Client: Which surface of the target does this nanobody cover?

Consultant: A mostly helical patch, with adjoining loops, on a DUF3293 domain-containing protein from Pseudomonadota. It mixes hydrophobic and charged side chains. All structures and effects here come from computation, not from experiment.

Client: The target sequence is: MTQTEIPPDKISAYLATDYRAGGGPDALVMRIGQHSPELLSLYQNTGSNCALFITAFNPLGQKRDDAANEAAHARLEEGLRAVTYHLIEGEGADAAGKWPAERSYLALGIDADVARELGRLFEQDAVVWIGKDAVPQLLLLR

The starting binder is: QVQLQESGGGLVQAGGSLRLSCAASGSLSSYYSMGWYRQAPGKQREFVAISLDRANLYAGSVKGRFTISRDNAKNTVYLQMNSLEPEDTAVYYCNVYQRFEDYWGQGTQVTVSA

Structure prediction before any mutation:
């Protein structure tokens, strides 16, 4: 059967994460496996049918200082803006508040194969990808 | 340290074609991207194309006219530029991105005359 190198407790942490995008009236909060009516509306308004939620913070799960994380976040924005017109700043946050939120992006119009490649490029263990059903799914990259 | 060797620039009439190449050497990671950016006089450098391991991505302004390809055995990326327009005139820079660092070539001039 298919196996991953990612520890089960880290997978559990991903499943317990709030994936937040935007602010004000357009803000949305997503969970892996849960349909997002707000994202479906965003798809309709932008003409998109898929999305990638990705961070550059703490690559391979290794904690980095704030300056390194912010530089990686800025570089990720540059890369994503080159390949999508619809980019929304967000964060992945522990619903119980056990760890600091990780700044992230929600990028519309990124198919799953490109999402996997971008996650590998930014040295992430996993990314969140959302297809046309607006149900976020975890893509394990190891 | 990563070193980039670019070639293939030049002068071409509108509607013509050019092929750029860039060979990477040095301390390459097991996973890295290769791509092309360009900078016209008085403008900011802009993305043109990037080759990932299993995907290629293009700026909207060049999609359908430019094709990026990669020879992993030679760590070399190519940019086939067809249907060139005067607006494509720029210095084209090869880029490698790995481990959160960008490496750049010296650039090669592409000039498209009307």
């Amino acid at each position: 059967m298919t196996q991953t190198e990612i520890p089960p407790d880290k997978i559990s942490a991903y499943l317990a994460t709030d994936y937040r995008a935007g602010g004000g009236p357009d803000a949305l909060v997503m969970r892996i496996g849960q349909h997002s009516p707000e994202l479906l509306s965003l798809y309709q308004n932008t003409g998109s049918n898929c999305a990638l939620f990705i961070t550059a913070f703490n690559p391979l799960g290794q904690k980095r200082d704030d300056a390194a994380n912010e530089a990686a976040h800025a570089r990720l924005e540059e890369g994503l803006r080159a390949v999508t017109y619809h980019l929304i700043e967000g964060e992945g946050a522990d619903a119980a508040g056990k760890w600091p939120a990780e700044r992230s992006y929600l990028a519309l119009g990124i198919d799953a194969d490109v999402a996997r490649e971008l996650g590998r490029l930014f040295e992430q263990d996993a990314v969140v990808w959302i297809g046309k059903d607006a149900v976020p799914q975890l893509l394990l990259l190891r | 340290q990563v070193q980039l060797q670019e070639s293939g620039g030049g002068l071409v009439q509108a509607g013509g074609s050019l092929r750029l190449s860039c060979a990477a050497s040095g301390s390459l990671s097991s996973y890295y991207s290769m791509g092309w950016y360009r900078q016209a006089p008085g403008k900011q450098r802009e993305f043109v194309a990037i080759s990932l391991d299993r995907a290629n991505l293009y700026a909207g302004s060049v999609k359908g006219r430019f094709t990026i390809s990669r020879d992993n055995a030679k760590n070399t990326v190519y940019l086939q530029m067809n249907s060139l327009e005067p607006e494509d005139t720029a210095v084209y820079y090869c880029n490698v991105y790995q481990r959160f660092e960008d490496y750049w070539g010296q650039g090669t001039q592409v000039t498209v005359s009307a």

With each chain numbered sequentially, rather than by an antibody scheme, what touches what?

Consultant: In the binder's first loop, CDR1, Tyr31 and Ser33 rest on target Leu121. CDR2 gathers around target Glu117, while CDR3 covers the area of target Arg75 and Phe122. Framework Phe47 meets target Ala82. This design is our first reference, meaning the best so far, on which each variant is built.

Client: What does Phe100Leu do in the binder's CDR3?

Consultant: It is predicted to be harmless, but brings no gain, so the reference stays. Leucine keeps the ring's contacts with target Pro59, Phe122 and Glu123 and loses Ala72. A smaller hydrophobic side chain apparently does much the same job.

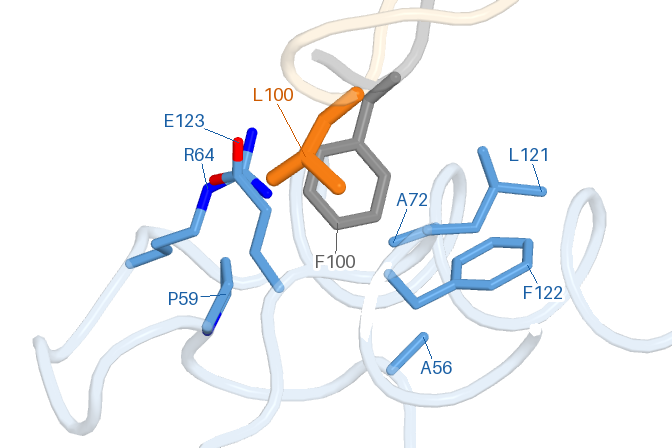
Phe100Leu, with the old side chain gray, the new one orange, and target residues including Pro59, Ala72 and Phe122 blue. In every panel, a dashed line is a polar contact in that particular model; a bond that most other predictions lack is treated as absent in the text.

Client: And Ala55Ser with Leu57Tyr, in CDR2?

Consultant: Computed binding goes up, and this becomes the reference. Ala55 only grazes the target, whereas serine's hydroxyl hydrogen-bonds to target Glu117. Tyr57 keeps leucine's contact with target Val83, though here not Val114. Binder Leu52 gains target Leu118, while binder Tyr31 and Asp53 lose hydrogen bonds to Glu117. Either mutation, or both, could supply the gain.

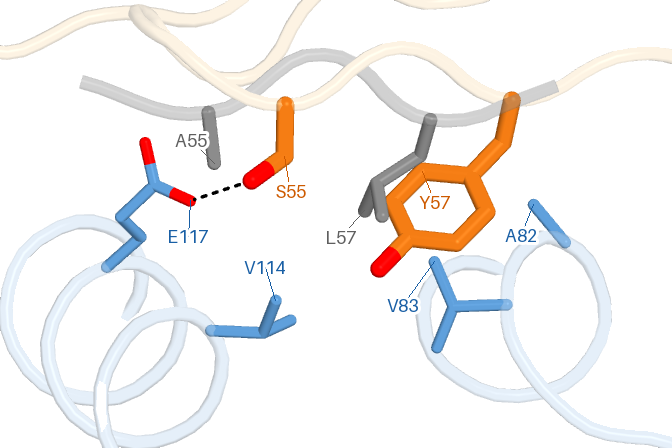
Ala55Ser and Leu57Tyr beside target Ala82, Val83, Val114 and Glu117.

Client: How about Ser33Phe in CDR1 with Arg99Lys in CDR3?

Consultant: Predicted binding is far weaker. In the reference, Ser33 lies against target Leu121 and Arg99 hardly reaches target Glu123. The variant has no reliable placement, so its contacts are unknown. The ring may crowd the interface, but I cannot separate the two mutations.

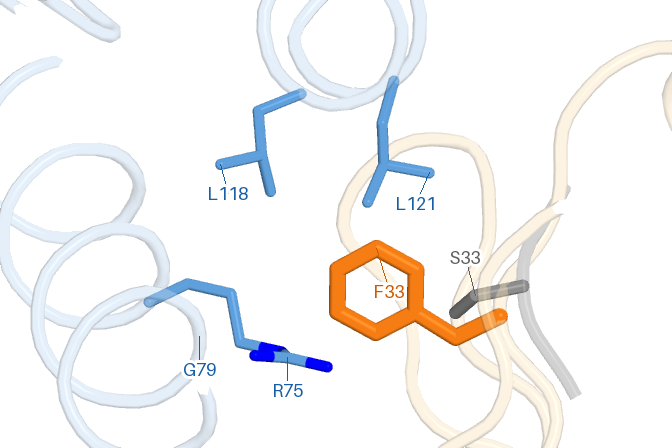
Ser33Phe with target Arg75, Gly79, Leu118 and Leu121.

Client: What happens with Tyr97Gln in CDR3?

Consultant: Computed binding is about level, and the reference keeps tyrosine. Its ring lies against target Arg75, Leu121 and Phe122, whereas glutamine hydrogen-bonds to the backbone of target Leu87 and Glu89. The binder sits differently, so this does not show that glutamine can fill the ring's place.

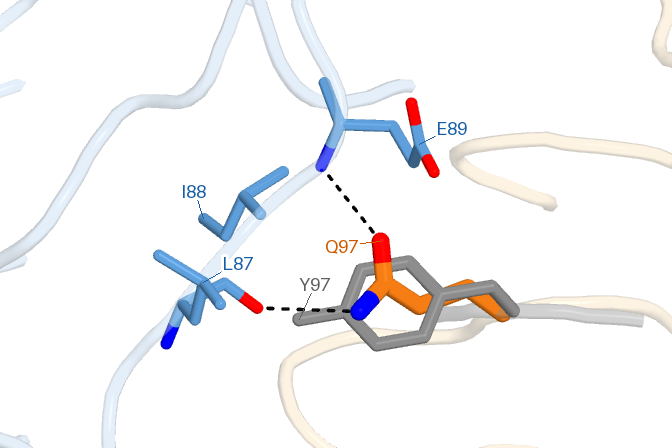
Tyr97Gln near target Leu87, Ile88 and Glu89, with the old binder laid onto the new pose.

Client: And Tyr31Thr in CDR1?

Consultant: It outperforms the reference in silico and replaces it. Threonine still touches target Arg120 and Leu121, but gives up tyrosine's contact with target Glu117. The backbones of binder Asp53 and Ser55 now hydrogen-bond to that glutamate, and Asp53's negative charge is no longer close to it, although binder Phe100 loses target Phe122. Removing the bulky ring may let CDR2 settle around Glu117.

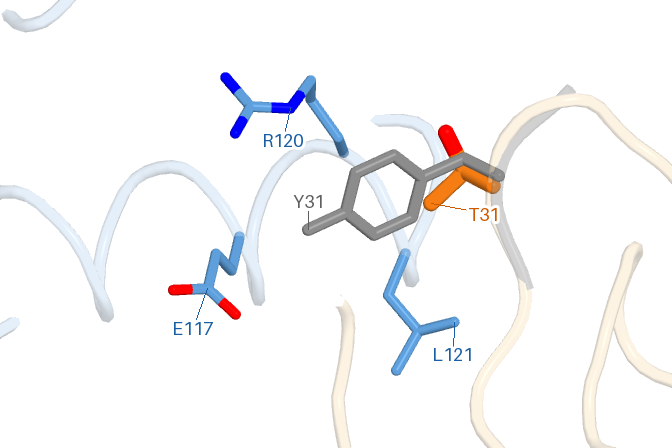
Tyr31Thr beside target Glu117, Arg120 and Leu121.

Client: What about Phe100Trp?

Consultant: Predicted binding is stronger, so tryptophan joins the reference. Phenylalanine at this stage touches only target Pro59 and Glu123. Tryptophan spreads over target Ala56, Pro59, Ala72, Arg75 and Phe122, and hydrogen-bonds to Glu123. Its larger ring system, which carries an NH donor, seems to suit a broad hydrophobic patch with a polar edge.

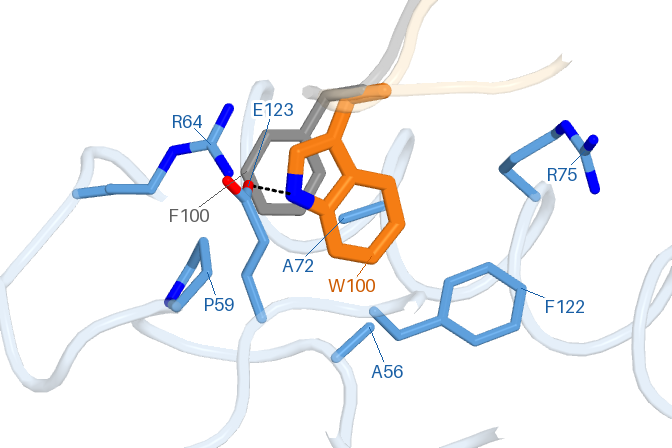
Phe100Trp among target Ala56, Pro59, Ala72, Arg75, Phe122 and Glu123.

Client: How does Thr31Leu fare together with Tyr57Ile?

Consultant: Computed binding goes down sharply. Leu31 touches target Arg120 and Leu121, as threonine does. Tyr57 now spans target Val83 and Val114 in the reference, but isoleucine reaches only Val83. Binder Asp53 also loses its packing against target Glu117, and binder Asp102 approaches the like charge of target Glu78. This pair alone cannot tell us which mutation is responsible.

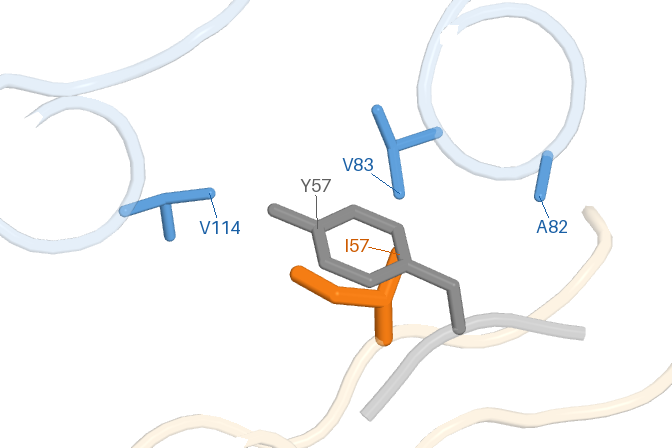
Tyr57Ile with target Ala82, Val83 and Val114.

Client: And Tyr97Trp?

Consultant: It is predicted to be very harmful. Tyrosine nestles against target Arg75, Leu121 and Phe122, but with tryptophan no convincing complex emerges. The wider ring may fit poorly there, though I have no new contacts to support that.

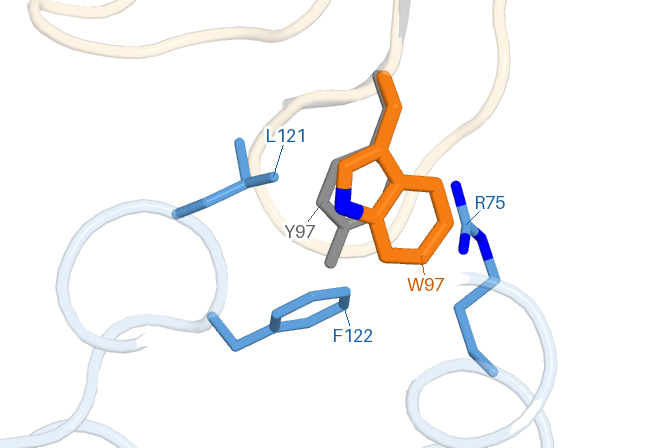
Tyr97Trp near target Arg75, Leu121 and Phe122, with the variant laid onto the reference pose.

Client: What does Asp102Asn do in CDR3?

Consultant: The variant underperforms badly in silico. Asp102 forms a salt bridge with target Arg75, and with asparagine the binder's position becomes uncertain. The two side chains have nearly the same shape, so the lost negative charge is the likely cause.

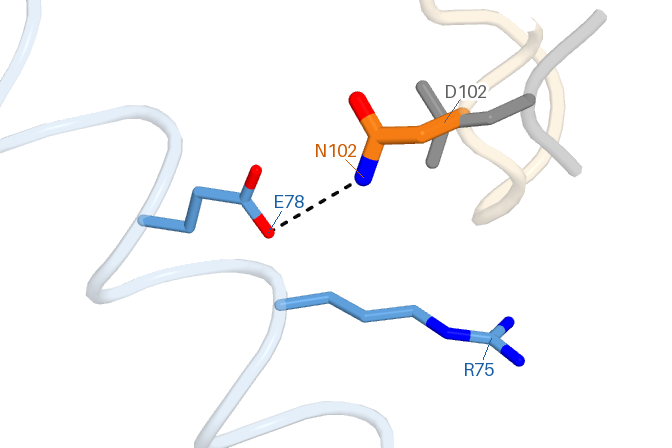
Asp102Asn beside target Arg75 and Glu78.

Client: And Ser33Trp?

Consultant: Predicted binding is much weaker. Tryptophan keeps serine's contact with target Leu121 and adds target Gly79 and Phe122. However, target Glu117 loses its packing with binder Asp53 and its hydrogen bond to the backbone of binder Ser55. Bulk here probably nudges CDR2 out of place, costing more than the extra contacts return.

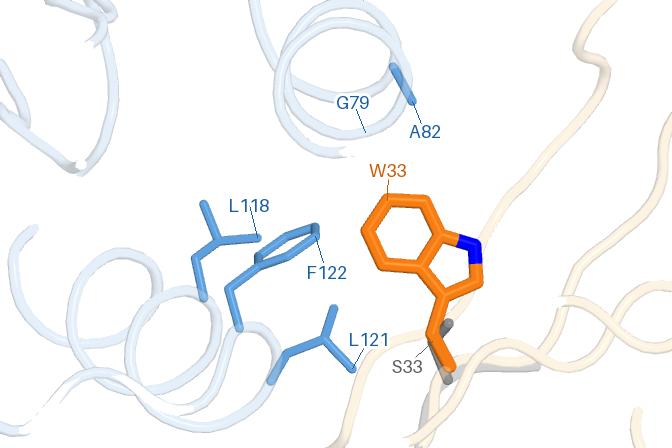
Ser33Trp among target Gly79, Ala82, Leu118, Leu121 and Phe122.

Client: What about Thr31Ser?

Consultant: Computed binding holds steady, and threonine stays. Serine still touches target Arg120, and trades packing against target Leu121 for a hydrogen bond to its backbone. Either small hydroxyl-bearing side chain appears to serve.

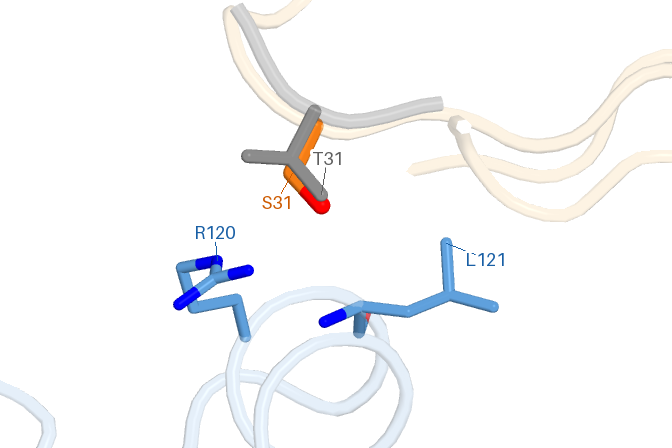
Thr31Ser beside target Arg120 and Leu121.

Client: How do Ser55Ala and Trp100Gly do together?

Consultant: They are predicted to be highly harmful. Alanine lacks the hydroxyl that bonds to target Glu117, and glycine removes the whole ring system lying across target Pro59, Phe122 and their neighbours. The variant cannot be placed with confidence. Both losses plausibly matter, in unknown proportions.

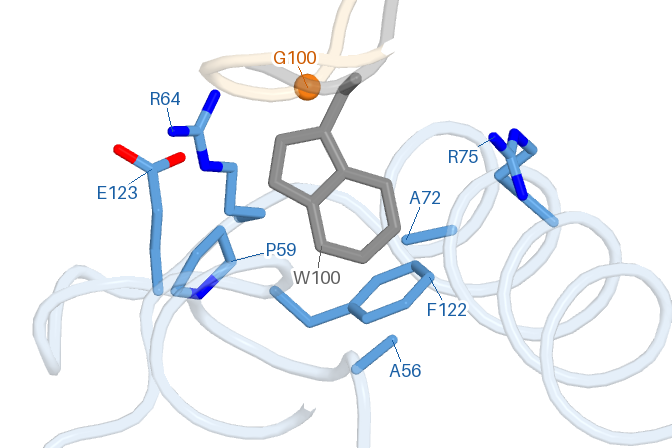
Trp100Gly with target Ala56, Pro59, Ala72, Arg75, Phe122 and Glu123.

Client: And Tyr57Leu with Tyr97Trp?

Consultant: Computed binding goes down steeply. Leu57 still meets target Val83 and Val114, and Trp97 still meets target Arg75, Leu121 and Phe122, so the contacts do not explain it. Tyr97Trp is damaging alone and could suffice, which leaves leucine's share unclear.

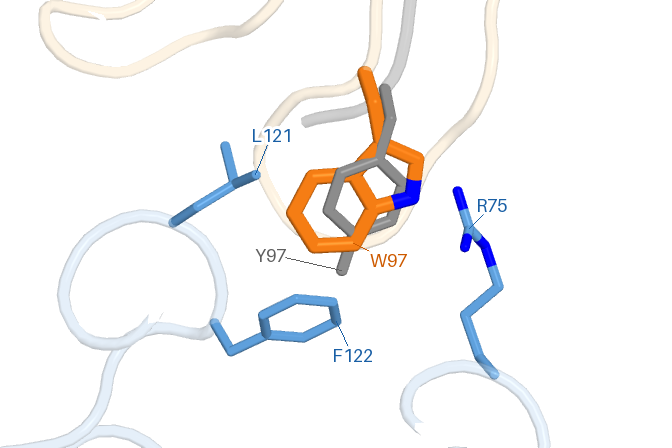
Tyr97Trp against target Arg75, Leu121 and Phe122.

Client: What of Tyr32Phe in CDR1 with Tyr97Ile?

Consultant: In silico, this pair underperforms by a wide margin. Tyr32 only brushes target Leu121, while Tyr97 lies against it and against target Arg75 and Phe122. No dependable arrangement emerges for the variant. Branched isoleucine may be a poor substitute for a flat ring, but the missing hydroxyl at position 32 could also count.

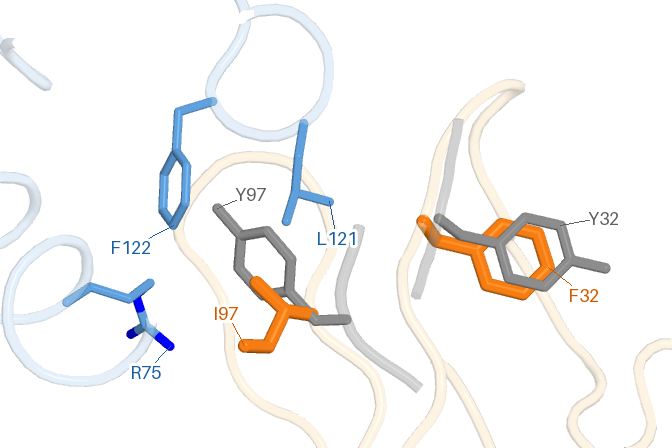
Tyr97Ile and Tyr32Phe with target Arg75, Leu121 and Phe122.

Client: And Arg99Asn?

Consultant: Predicted binding is far weaker. Arg99 makes only glancing contact with target Glu123, yet the variant has no trustworthy placement. The contacts offer no explanation; perhaps arginine supports the shape of CDR3. This is also a reason not to blame the earlier Ser33Phe and Arg99Lys result on phenylalanine alone.

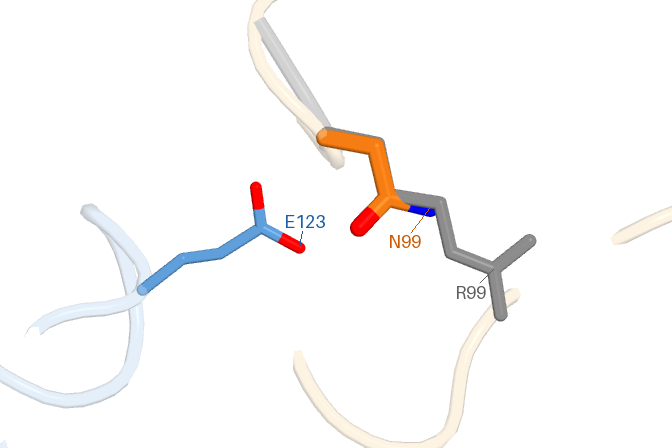
Arg99Asn near target Glu123, with the variant laid onto the reference pose.

Client: What does Tyr57Ile do by itself?

Consultant: Computed binding goes down a long way. Isoleucine again keeps target Val83 and loses Val114, and binder Asp102 again nears target Glu78. Shorter reach and charge repulsion may both contribute. This mutation could therefore account for the earlier drop with Thr31Leu, whose own effect remains unknown.

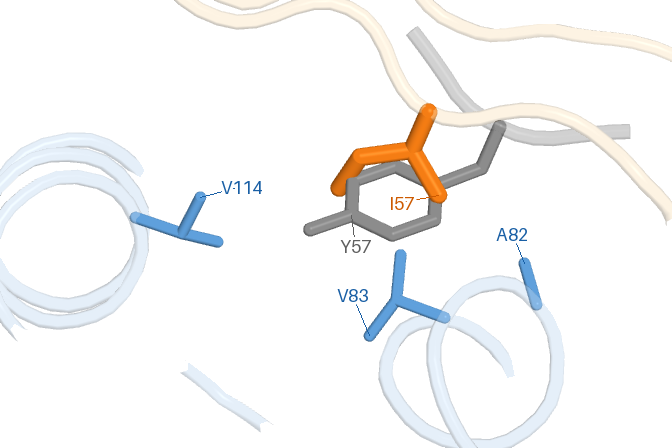
Tyr57Ile beside target Ala82, Val83 and Val114.

Client: How about Leu52Asn in CDR2?

Consultant: The mutation is predicted to be very harmful. Leucine rests against target Glu117 and Leu118, and with asparagine there is no well-defined complex. A polar amide of similar size probably cannot replace that hydrophobic packing.

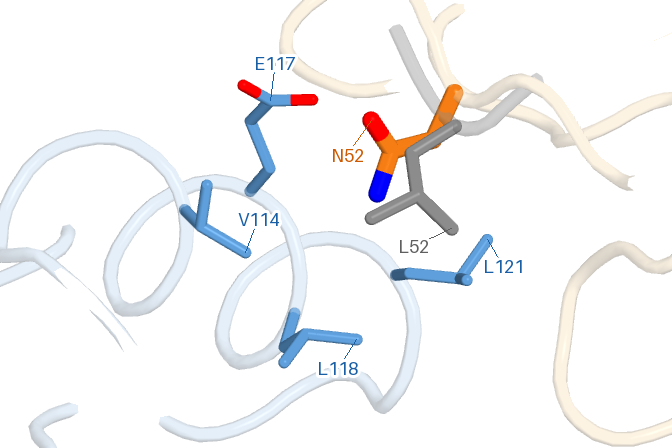
Leu52Asn near target Val114, Glu117, Leu118 and Leu121, with the variant laid onto the reference pose.

Client: And Arg54Gly, in the same loop?

Consultant: Predicted binding is much weaker. Arg54 hydrogen-bonds to target Glu117 through its backbone, whereas glycine scarcely touches it. Binder Asp53 and Ser55 lose their backbone bonds to Glu117 too, and binder Trp100 loses target Arg75. Glycine's flexibility may loosen the loop, so even a backbone contact can depend on the side chain.

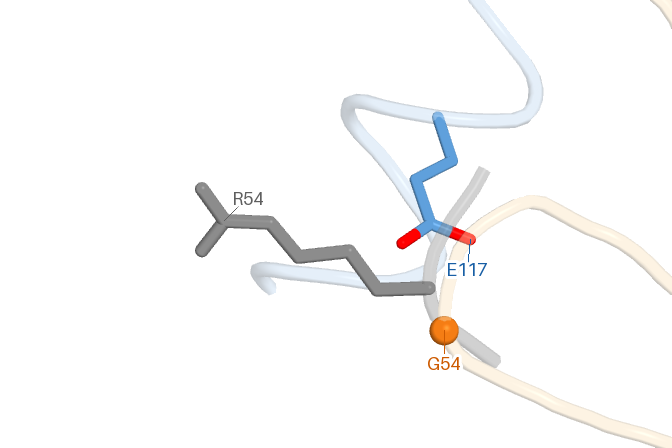
Arg54Gly beside target Glu117.

Client: Which design is best overall?

Consultant: The one carrying Tyr31Thr, Ala55Ser, Leu57Tyr and Phe100Trp. It far outperforms the start in silico, and its interface is predicted with confidence.

Its sequence is: QVQLQESGGGLVQAGGSLRLSCAASGSLSSTYSMGWYRQAPGKQREFVAISLDRSNYYAGSVKGRFTISRDNAKNTVYLQMNSLEPEDTAVYYCNVYQRWEDYWGQGTQVTVSA

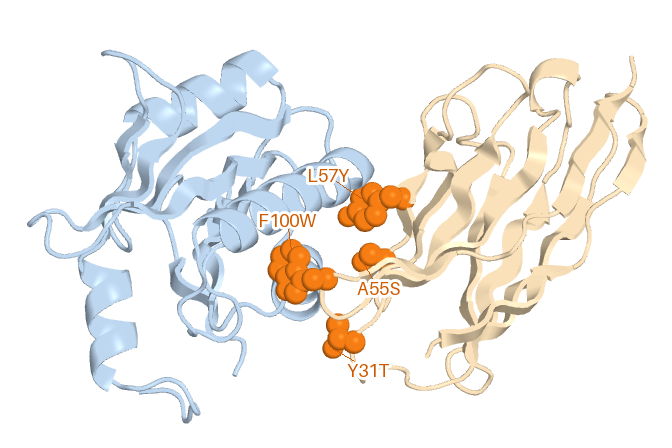
The whole final complex, with the target pale blue, the binder pale orange, and side chains that differ from the start as orange spheres.

Client: So what does this target want from a binder?

Consultant: The predictions favor a CDR2 that holds target Glu117 through the backbones of residues 53 to 55 and the hydroxyl of Ser55. Alongside, they favor hydrophobic Leu52 against target Leu118, and Tyr57 across target Val83 and Val114. In CDR3, they favor Tyr97 against target Leu121 and Phe122, a broad tryptophan at 100, and a negative charge at 102 facing target Arg75. In CDR1, small residues do best near target Leu121: threonine or serine at 31, and serine at 33.

On the binder, they argue against tryptophan at 33 or 97, asparagine at 52 or 102, glycine at 54 and isoleucine at 57. They also favor keeping Arg99, however little it touches the target.